A glutamate stands out on the acidic, helical face of peptide chain release factor 2 from Bacillota: an arginine of the starting antibody Fv engages both its charged side chain and its backbone. All structures here are models, and every effect on binding is computed from a predicted interface, not measured.

Target: MNKIRRKSLAEVKEQIEAIKDTLQELLDEEQEYLDNIPENMQSSERYEKAEEAVSALEDAVSSLEDAVDNIDTAIE

Starting Fv: VH: QVQLVQSGAEVKKPGASVKVSCKASGYTFTYLRIHWVRQAPGQGLEWMGYINPKSGNAKYNEKFKGKATMTSDTSASTAYMELSSLRSDDTAVYYCARGEKPGARGLAYWGQGTTVTVSS VL: DIVMTQSPSTLSASVGDRVTITCKASQSINKYLAWYQQKPGKAPKLLISDATKLQSGVPSRFSGSGSGTEFTLTISSLQPDDFATYFCQQYYSTPYTFGQGTKLEIK

In silico complex, binder last:
């Protein structure tokens, strides 16, 4: 891998890290929404969908972390 | 009440393998990652990685890639960590742990720990 | 890897004292820091998550503050039960590294 391609991949990695940070903030917001649902509504469809959204966003953040790791391996 | 119960202490010789289990109860096993943390005698804590039981995917601290293999069995609500090619510096207490709820990353629930001793 | 540096390594204090332990990150970790208490022979116990959120069942004398690179755990009035080792951990990015620990000794 030449120096130009390494530099380009490093720039892509930086962009992915920025997107991951934004996605993490959105995950935190959904978690706060879930935390604020009253206990007497925690068997509701609203609550169940919020739990599923949090789980899916956590998986999405994890996938972006994996992408960063794979780029690091490629640049080595 | 959430519980993580680990398998018992192990004494192994160098070059052997060990598989530590972590049985979860009191919650839906696939909703939360299981983390593994080790503590060598008289030392601090080291995060080793996690397994996502929903997907079966693991994330490893690079220090432990090739040493540790993390898996899960959803039908048994049990996470596993196998350590291969054991050396004396693998002697430690190994903990499994999970967050308080989906999305939470602080480790709120811990197993009792499994002592693995590697000696000739 | 993000390095977490705790200070002091050992702290001696008396019952009733106000105690402060600090944790510095080698880069910004936003609010994504936890504090744990560990007593000999036991698993760590989560005290505080996301820098400031007190875990359910943890006494209100414990508090956390900070963001970015510098974080503080405070015990407002030290009790005998607080004799332990304290760890911070970042979970901003993997590996989710711990600080080296602070041993709190009661005079």

That glutamate is target Glu58, and its partner is heavy-chain Arg33. Numbering runs sequentially along each chain, without an antibody scheme. Each candidate is built on and compared with the baseline, the best design so far.

## Candidate 1

Q: Heavy-chain Lys101 lies against target Gln31 and forms a salt bridge with Asp35, while light-chain Tyr96 grazes target Glu65. What do Lys101Tyr and Tyr96Val do together?

A: They are expected to reduce affinity, so the baseline stays. The antibody cannot be placed reliably. Losing the charge opposite Asp35 is a plausible cause, but the edits' effects cannot be separated.

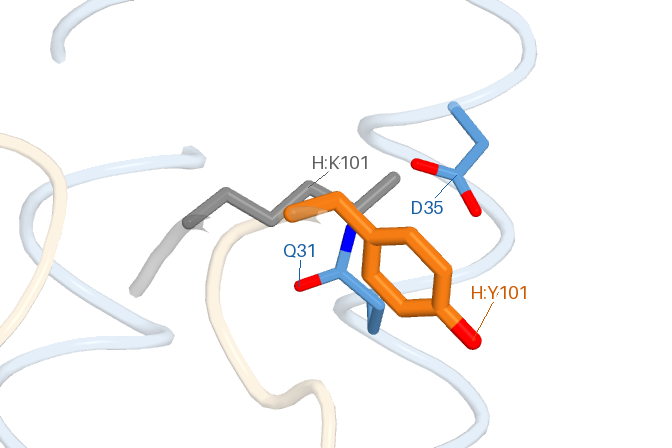
Heavy-chain Lys101Tyr near target Gln31 and Asp35, with the old side chain gray, the new one orange and target residues blue. Here and below, any dashes link polar atoms that lie close in one sampled model; the discussion ignores those that don't recur across predictions.

## Candidate 2

Q: Light-chain Tyr96 only brushes target Glu65. What happens with Tyr96Arg?

A: Predicted binding is essentially unchanged, and the edit is dropped. Arginine finds no stable partner, suggesting that a nearby opposite charge is not enough to make a salt bridge.

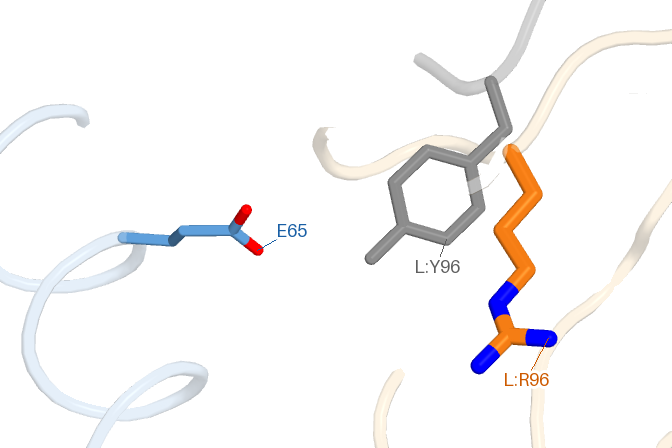
Light-chain Tyr96Arg beside target Glu65.

## Candidate 3

Q: Heavy-chain Pro102, in CDR-H3, makes glancing contact with target Gln31 and Val54. How does Pro102Val fare?

A: The modelled interaction gets much stronger, and this becomes the baseline. Valine nestles against target Val54 and Ser55, and its backbone hydrogen-bonds to Gln31. Unlike proline, it offers a backbone NH and a branched nonpolar side chain, which probably seat the loop better in this design.

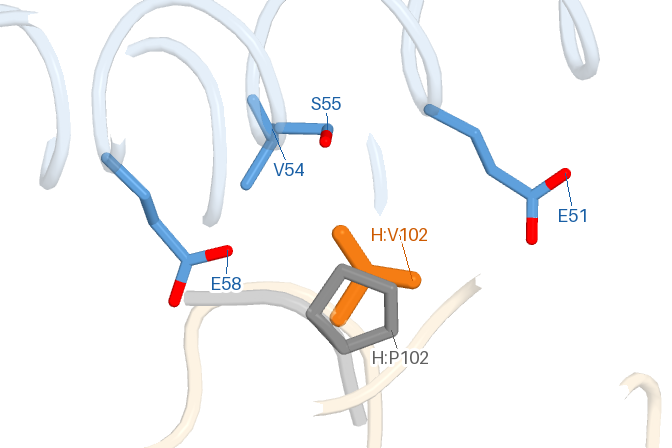
Heavy-chain Pro102Val with target Glu51, Val54, Ser55 and Glu58.

## Candidate 4

Q: Heavy-chain Tyr31 skims target Glu51, and heavy-chain Arg105 hydrogen-bonds to target Gln24. What follows from Tyr31Asp with Arg105Asn?

A: Predicted binding is greatly reduced, and neither edit is kept. No dependable bound arrangement emerges. Both edits make the antibody less positive, which may suit this acidic surface poorly.

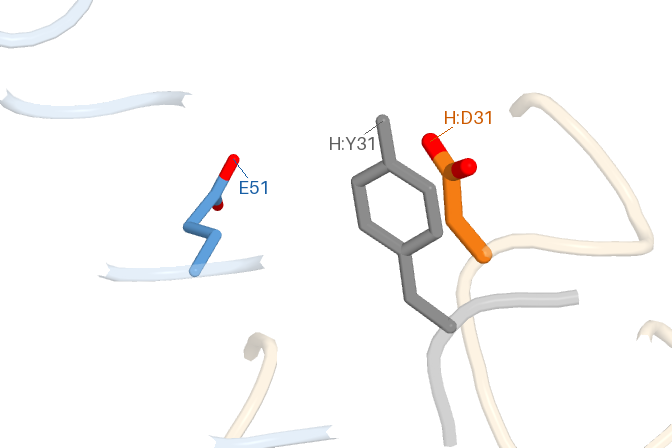
Heavy-chain Tyr31Asp beside target Glu51.

## Candidate 5

Q: What if heavy-chain Tyr31, at the edge of target Glu51, takes a positive charge through Tyr31Lys?

A: Expected affinity stays about level, so the baseline keeps tyrosine. Lysine rests against Glu51 and forms a salt bridge, though that may only just repay the cost of pulling both charges from water.

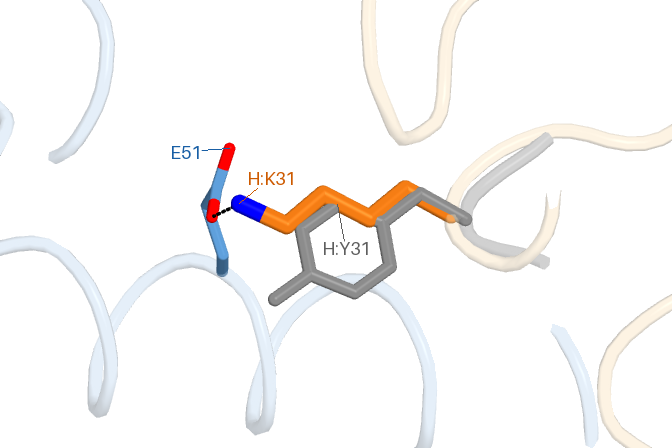
Heavy-chain Tyr31Lys beside target Glu51.

## Candidate 6

Q: Light-chain Tyr92 leans on and hydrogen-bonds to target Asp21, while light-chain Thr94 grazes target Glu65. What do Tyr92Lys and Thr94Ser do?

A: The modelled interaction holds steady, and both edits are set aside. Lysine forms a salt bridge with Asp21 and a backbone hydrogen bond to target Lys20. Serine still grazes Glu65, to which light-chain Tyr96 gains a hydrogen bond. The new contacts seem to be worth about as much as the old.

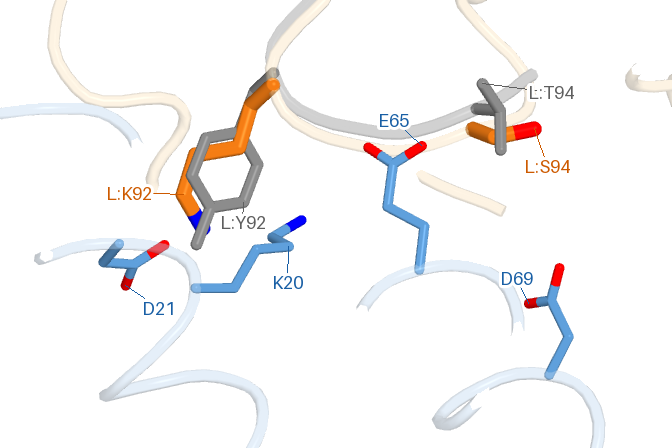
Light-chain Tyr92Lys and Thr94Ser with target Lys20, Asp21, Glu65 and Asp69.

## Candidate 7

Q: Heavy-chain Gly103 lightly contacts target Gln31, Val54 and Glu58, and heavy-chain Arg105 hydrogen-bonds to target Gln24. How does Gly103Ala with Arg105Glu compare?

A: The pair is expected to hurt badly and is discarded. The model settles on no trustworthy placement. Glutamate may be repelled by the acidic surface, or alanine may crowd the loop. Candidate 4 also lacks Arg105, which implicates that loss without isolating it.

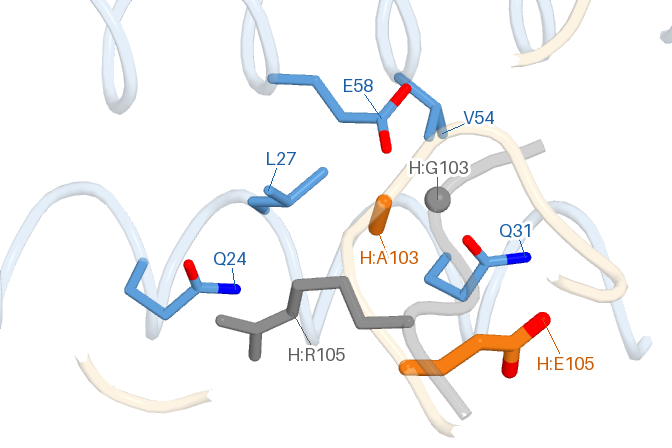
Heavy-chain Gly103Ala and Arg105Glu laid onto the baseline's pose, with target Gln24, Gln31, Val54 and Glu58.

## Candidate 8

Q: Heavy-chain Tyr31 brushes target Glu51, while heavy-chain Asn57 has no lasting target contact. What happens when Tyr31Lys comes with Asn57Gln?

A: Predicted binding is improved, and both edits enter the baseline. Lysine again pairs with Glu51, while glutamine finds no regular partner. Since Tyr31Lys alone is neutral, Asn57Gln or the combination appears responsible, but the contacts do not show why.

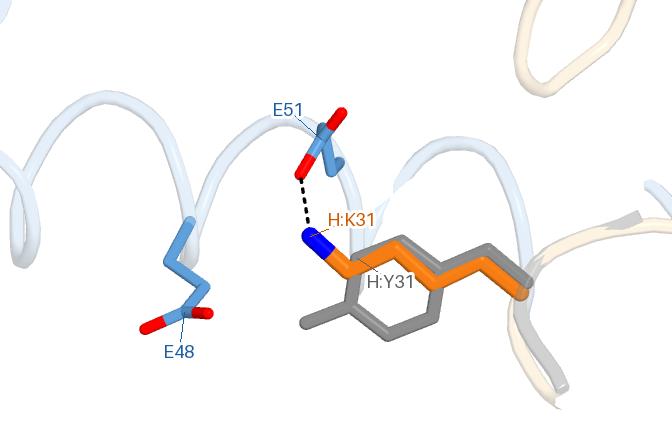
Heavy-chain Tyr31Lys with target Glu48 and Glu51.

## Candidate 9

Q: Heavy-chain Arg33 now forms a salt bridge with target Asp59 and a hydrogen bond to the Glu58 backbone. Heavy-chain Gly103 bonds to Glu58 through its own backbone. What do Arg33Thr and Gly103Asn do?

A: The modelled interaction gets weaker, so the baseline stands. Threonine has no consistent contact. Asparagine keeps the backbone bond, lies against target Leu27 and Glu58, and hydrogen-bonds to Asp28. Those additions probably cannot make up for the arginine's charge and reach.

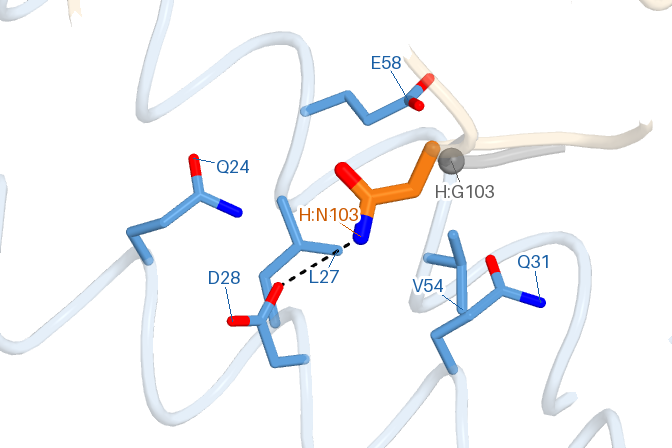
Heavy-chain Gly103Asn with target Leu27, Asp28, Gln31 and Glu58.

## Candidate 10

Q: Heavy-chain Tyr50 hydrogen-bonds to target Ser62. What is the effect of Tyr50Gly?

A: Little change in affinity is predicted, and tyrosine stays. Glycine loses the contact, but heavy-chain Lys59 bonds to the Ser62 backbone and trades its salt bridge with target Asp69 for one with Glu65. That shift may compensate.

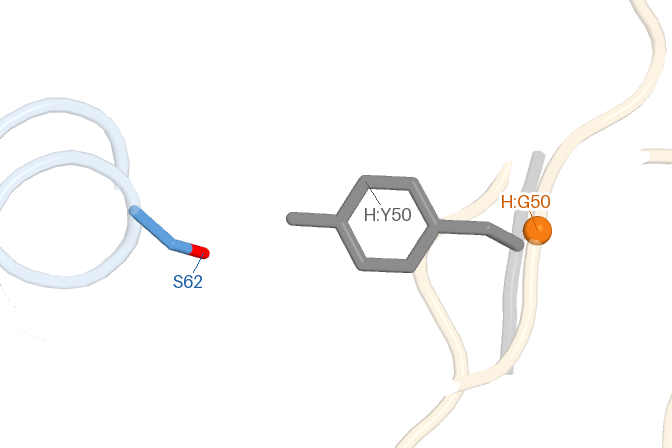
Heavy-chain Tyr50Gly beside target Ser62.

## Candidate 11

Q: Heavy-chain Ser55 has no stable target partner, while heavy-chain Val102 rests on the target's Val54 and Ser55. How do heavy-chain Ser55Asp and Val102Pro fare?

A: Predicted binding is about the same, and the baseline is retained. Proline only grazes target Gln31 and Val54, heavy-chain Gly103 loses its bond to target Glu58, and the aspartate sits near the like charge of target Asp59. These contacts do not explain the result: either the aspartate somehow compensates, or valine matters less here than in candidate 3.

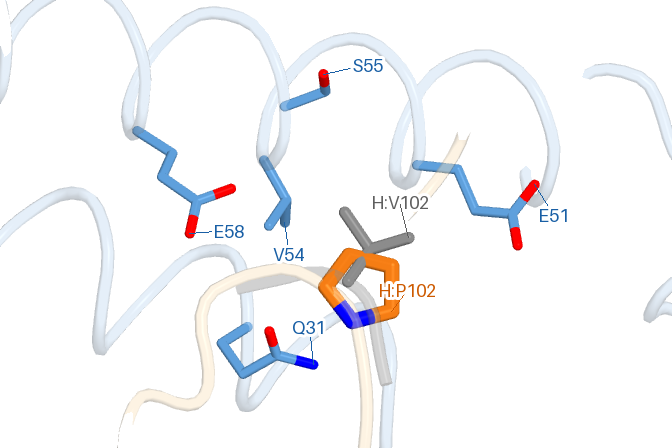
Heavy-chain Val102Pro with target Gln31, Val54, Ser55 and Glu58.

## Candidate 12

Q: Heavy-chain Asn52 hydrogen-bonds to target Asp59, and heavy-chain Ser55 remains unpartnered. What comes of Asn52Arg with Ser55Asp?

A: Together they are expected to enhance affinity, and both join the baseline. Arginine forms a salt bridge with Asp59, while the new aspartate makes no lasting contact. Light-chain Thr94 settles against target Glu65, and heavy-chain Gly103 loses its bond to target Glu58. The charge pair may contribute, but neither edit is tested alone.

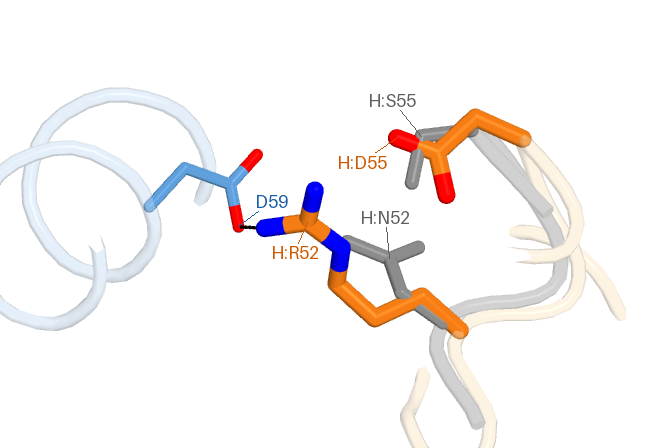
Heavy-chain Asn52Arg and Ser55Asp near target Asp59.

## Candidate 13

Q: Light-chain Tyr32 lies against target Gln24 and hydrogen-bonds to Asp28. What does Tyr32Leu do?

A: Predicted binding is reduced, so tyrosine remains. Leucine still meets Gln24 but has no hydroxyl for Asp28, the likely cost. Elsewhere, light-chain Thr94 loses packing and a backbone bond with target Glu65, while light-chain Tyr92 gains both with target Lys20.

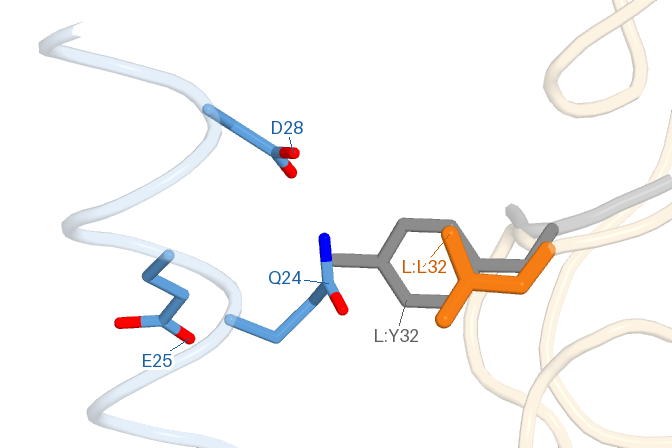
Light-chain Tyr32Leu with target Gln24, Glu25 and Asp28.

## Candidate 14

Q: Heavy-chain Arg33 now forms salt bridges with target Glu58 and Asp59 and hydrogen-bonds to Ser62. Light-chain Thr94 holds target Glu65 by packing and hydrogen bonding. What about Arg33Leu with Thr94Val?

A: This pair is expected to hurt and is not kept. Leucine merely brushes Glu58, as valine does Glu65. Nonpolar side chains probably leave these acids poorly partnered. The result echoes candidate 9, though Arg33 is again changed alongside another residue.

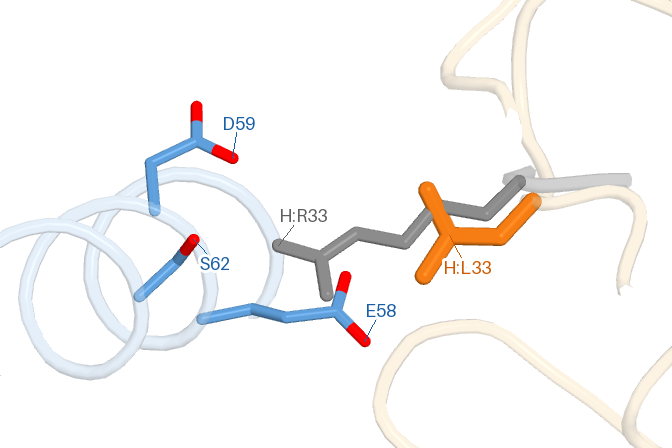
Heavy-chain Arg33Leu with target Glu58, Asp59 and Ser62.

## Candidate 15

Q: Light-chain Ser93 skims target Lys20 and Glu65, and light-chain Tyr96 also grazes Glu65. What do Ser93Lys and Tyr96Ile do?

A: The modelled interaction is much as before, and the baseline stays. Lysine makes the same faint contacts as serine, and isoleucine has none that persist. Both positions appear peripheral.

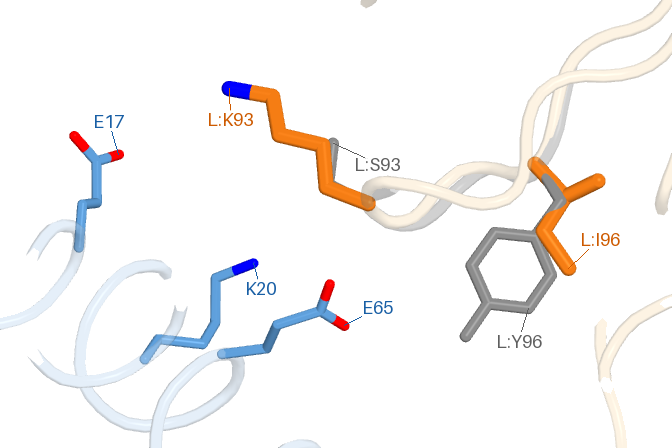
Light-chain Ser93Lys and Tyr96Ile with target Glu17, Lys20 and Glu65.

## Candidate 16

Q: Heavy-chain Val102 sits on target Val54 and Ser55, with a backbone bond to Gln31. How does Val102Ile compare?

A: No real shift in affinity is expected, so valine is kept. Isoleucine extends the packing to target Glu51 but lacks the Gln31 bond. Heavy-chain Lys31 stops packing against Glu51, and light-chain Tyr92 gains a backbone bond to target Lys20. These exchanges probably balance.

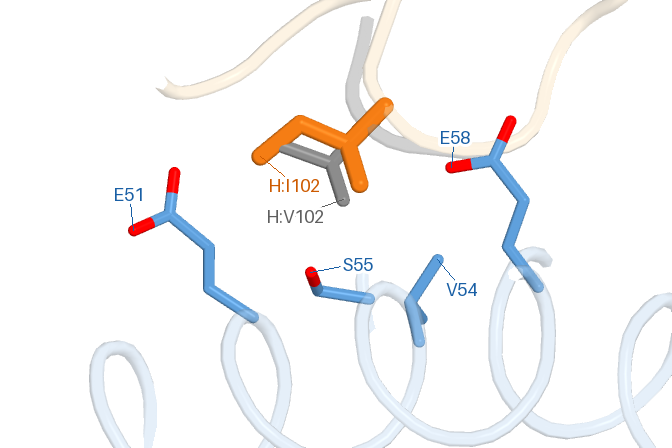
Heavy-chain Val102Ile with target Glu51, Val54, Ser55 and Glu58.

## Candidate 17

Q: Heavy-chain Arg52 forms a salt bridge with target Asp59, and heavy-chain Ala104 brushes target Gln31. What follows from Arg52Asn with Ala104Thr?

A: Predicted binding is roughly unchanged, and neither edit is adopted. Asparagine only grazes Asp59, and threonine skims target Gln31 and Glu58. Heavy-chain Gly103 regains its backbone bond to Glu58 as heavy-chain Arg33 loses its salt bridge there. Either the changes offset each other, or Arg52 contributes less than its salt bridge suggests.

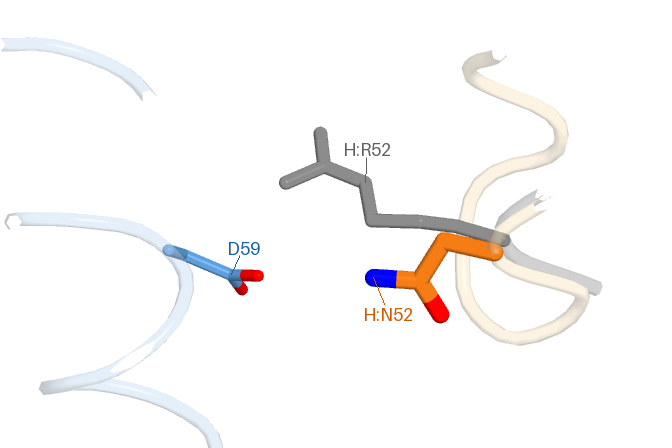
Heavy-chain Arg52Asn beside target Asp59.

## The best design

Candidate 12 ranks highest, with predicted binding far better than the start's and a moderately confident modelled interface. It carries heavy-chain Tyr31Lys, Asn52Arg, Ser55Asp, Asn57Gln and Pro102Val.

Final Fv: VH: QVQLVQSGAEVKKPGASVKVSCKASGYTFTKLRIHWVRQAPGQGLEWMGYIRPKDGQAKYNEKFKGKATMTSDTSASTAYMELSSLRSDDTAVYYCARGEKVGARGLAYWGQGTTVTVSS VL: DIVMTQSPSTLSASVGDRVTITCKASQSINKYLAWYQQKPGKAPKLLISDATKLQSGVPSRFSGSGSGTEFTLTISSLQPDDFATYFCQQYYSTPYTFGQGTKLEIK

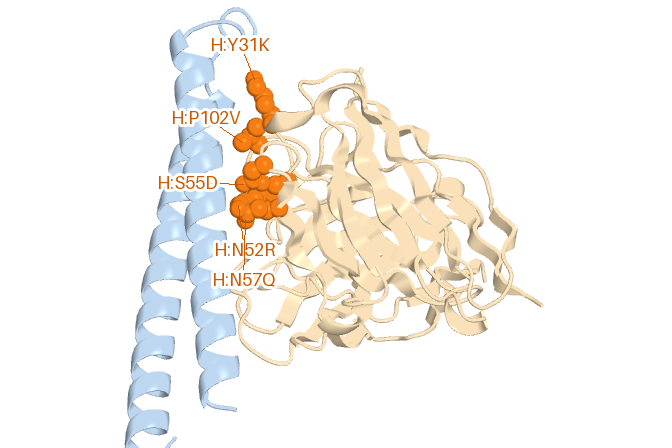
The final complex, with the target pale blue, the antibody pale orange and side chains that differ from the start as orange spheres.

## What this target wants

The predictions favor long, positive side chains that reach the target's acids. Heavy-chain Arg33 at target Glu58 and Asp59, heavy-chain Lys101 at target Asp35, and heavy-chain Arg105 at the neutral target Gln24 look most worth keeping, although that evidence comes from paired edits. Heavy-chain Lys31, Arg52, Lys54 and Lys59 and light-chain Lys31 add further salt bridges, but an extra bridge does not always improve predicted binding.

At heavy-chain position 102, the predictions favor valine or isoleucine against target Val54 and Ser55, though the advantage over proline may depend on context. In the light chain, they favor Tyr32, whose hydroxyl reaches target Asp28, and are consistent with polar side chains at positions 92 and 94, facing target Asp21 and Glu65. Heavy-chain position 50 and light-chain positions 93 and 96 appear more tolerant.

The predictions argue against replacing heavy-chain Arg33, Lys101 or Arg105 with uncharged or acidic residues, and against putting purely nonpolar side chains where a polar group already partners one of the target's acids.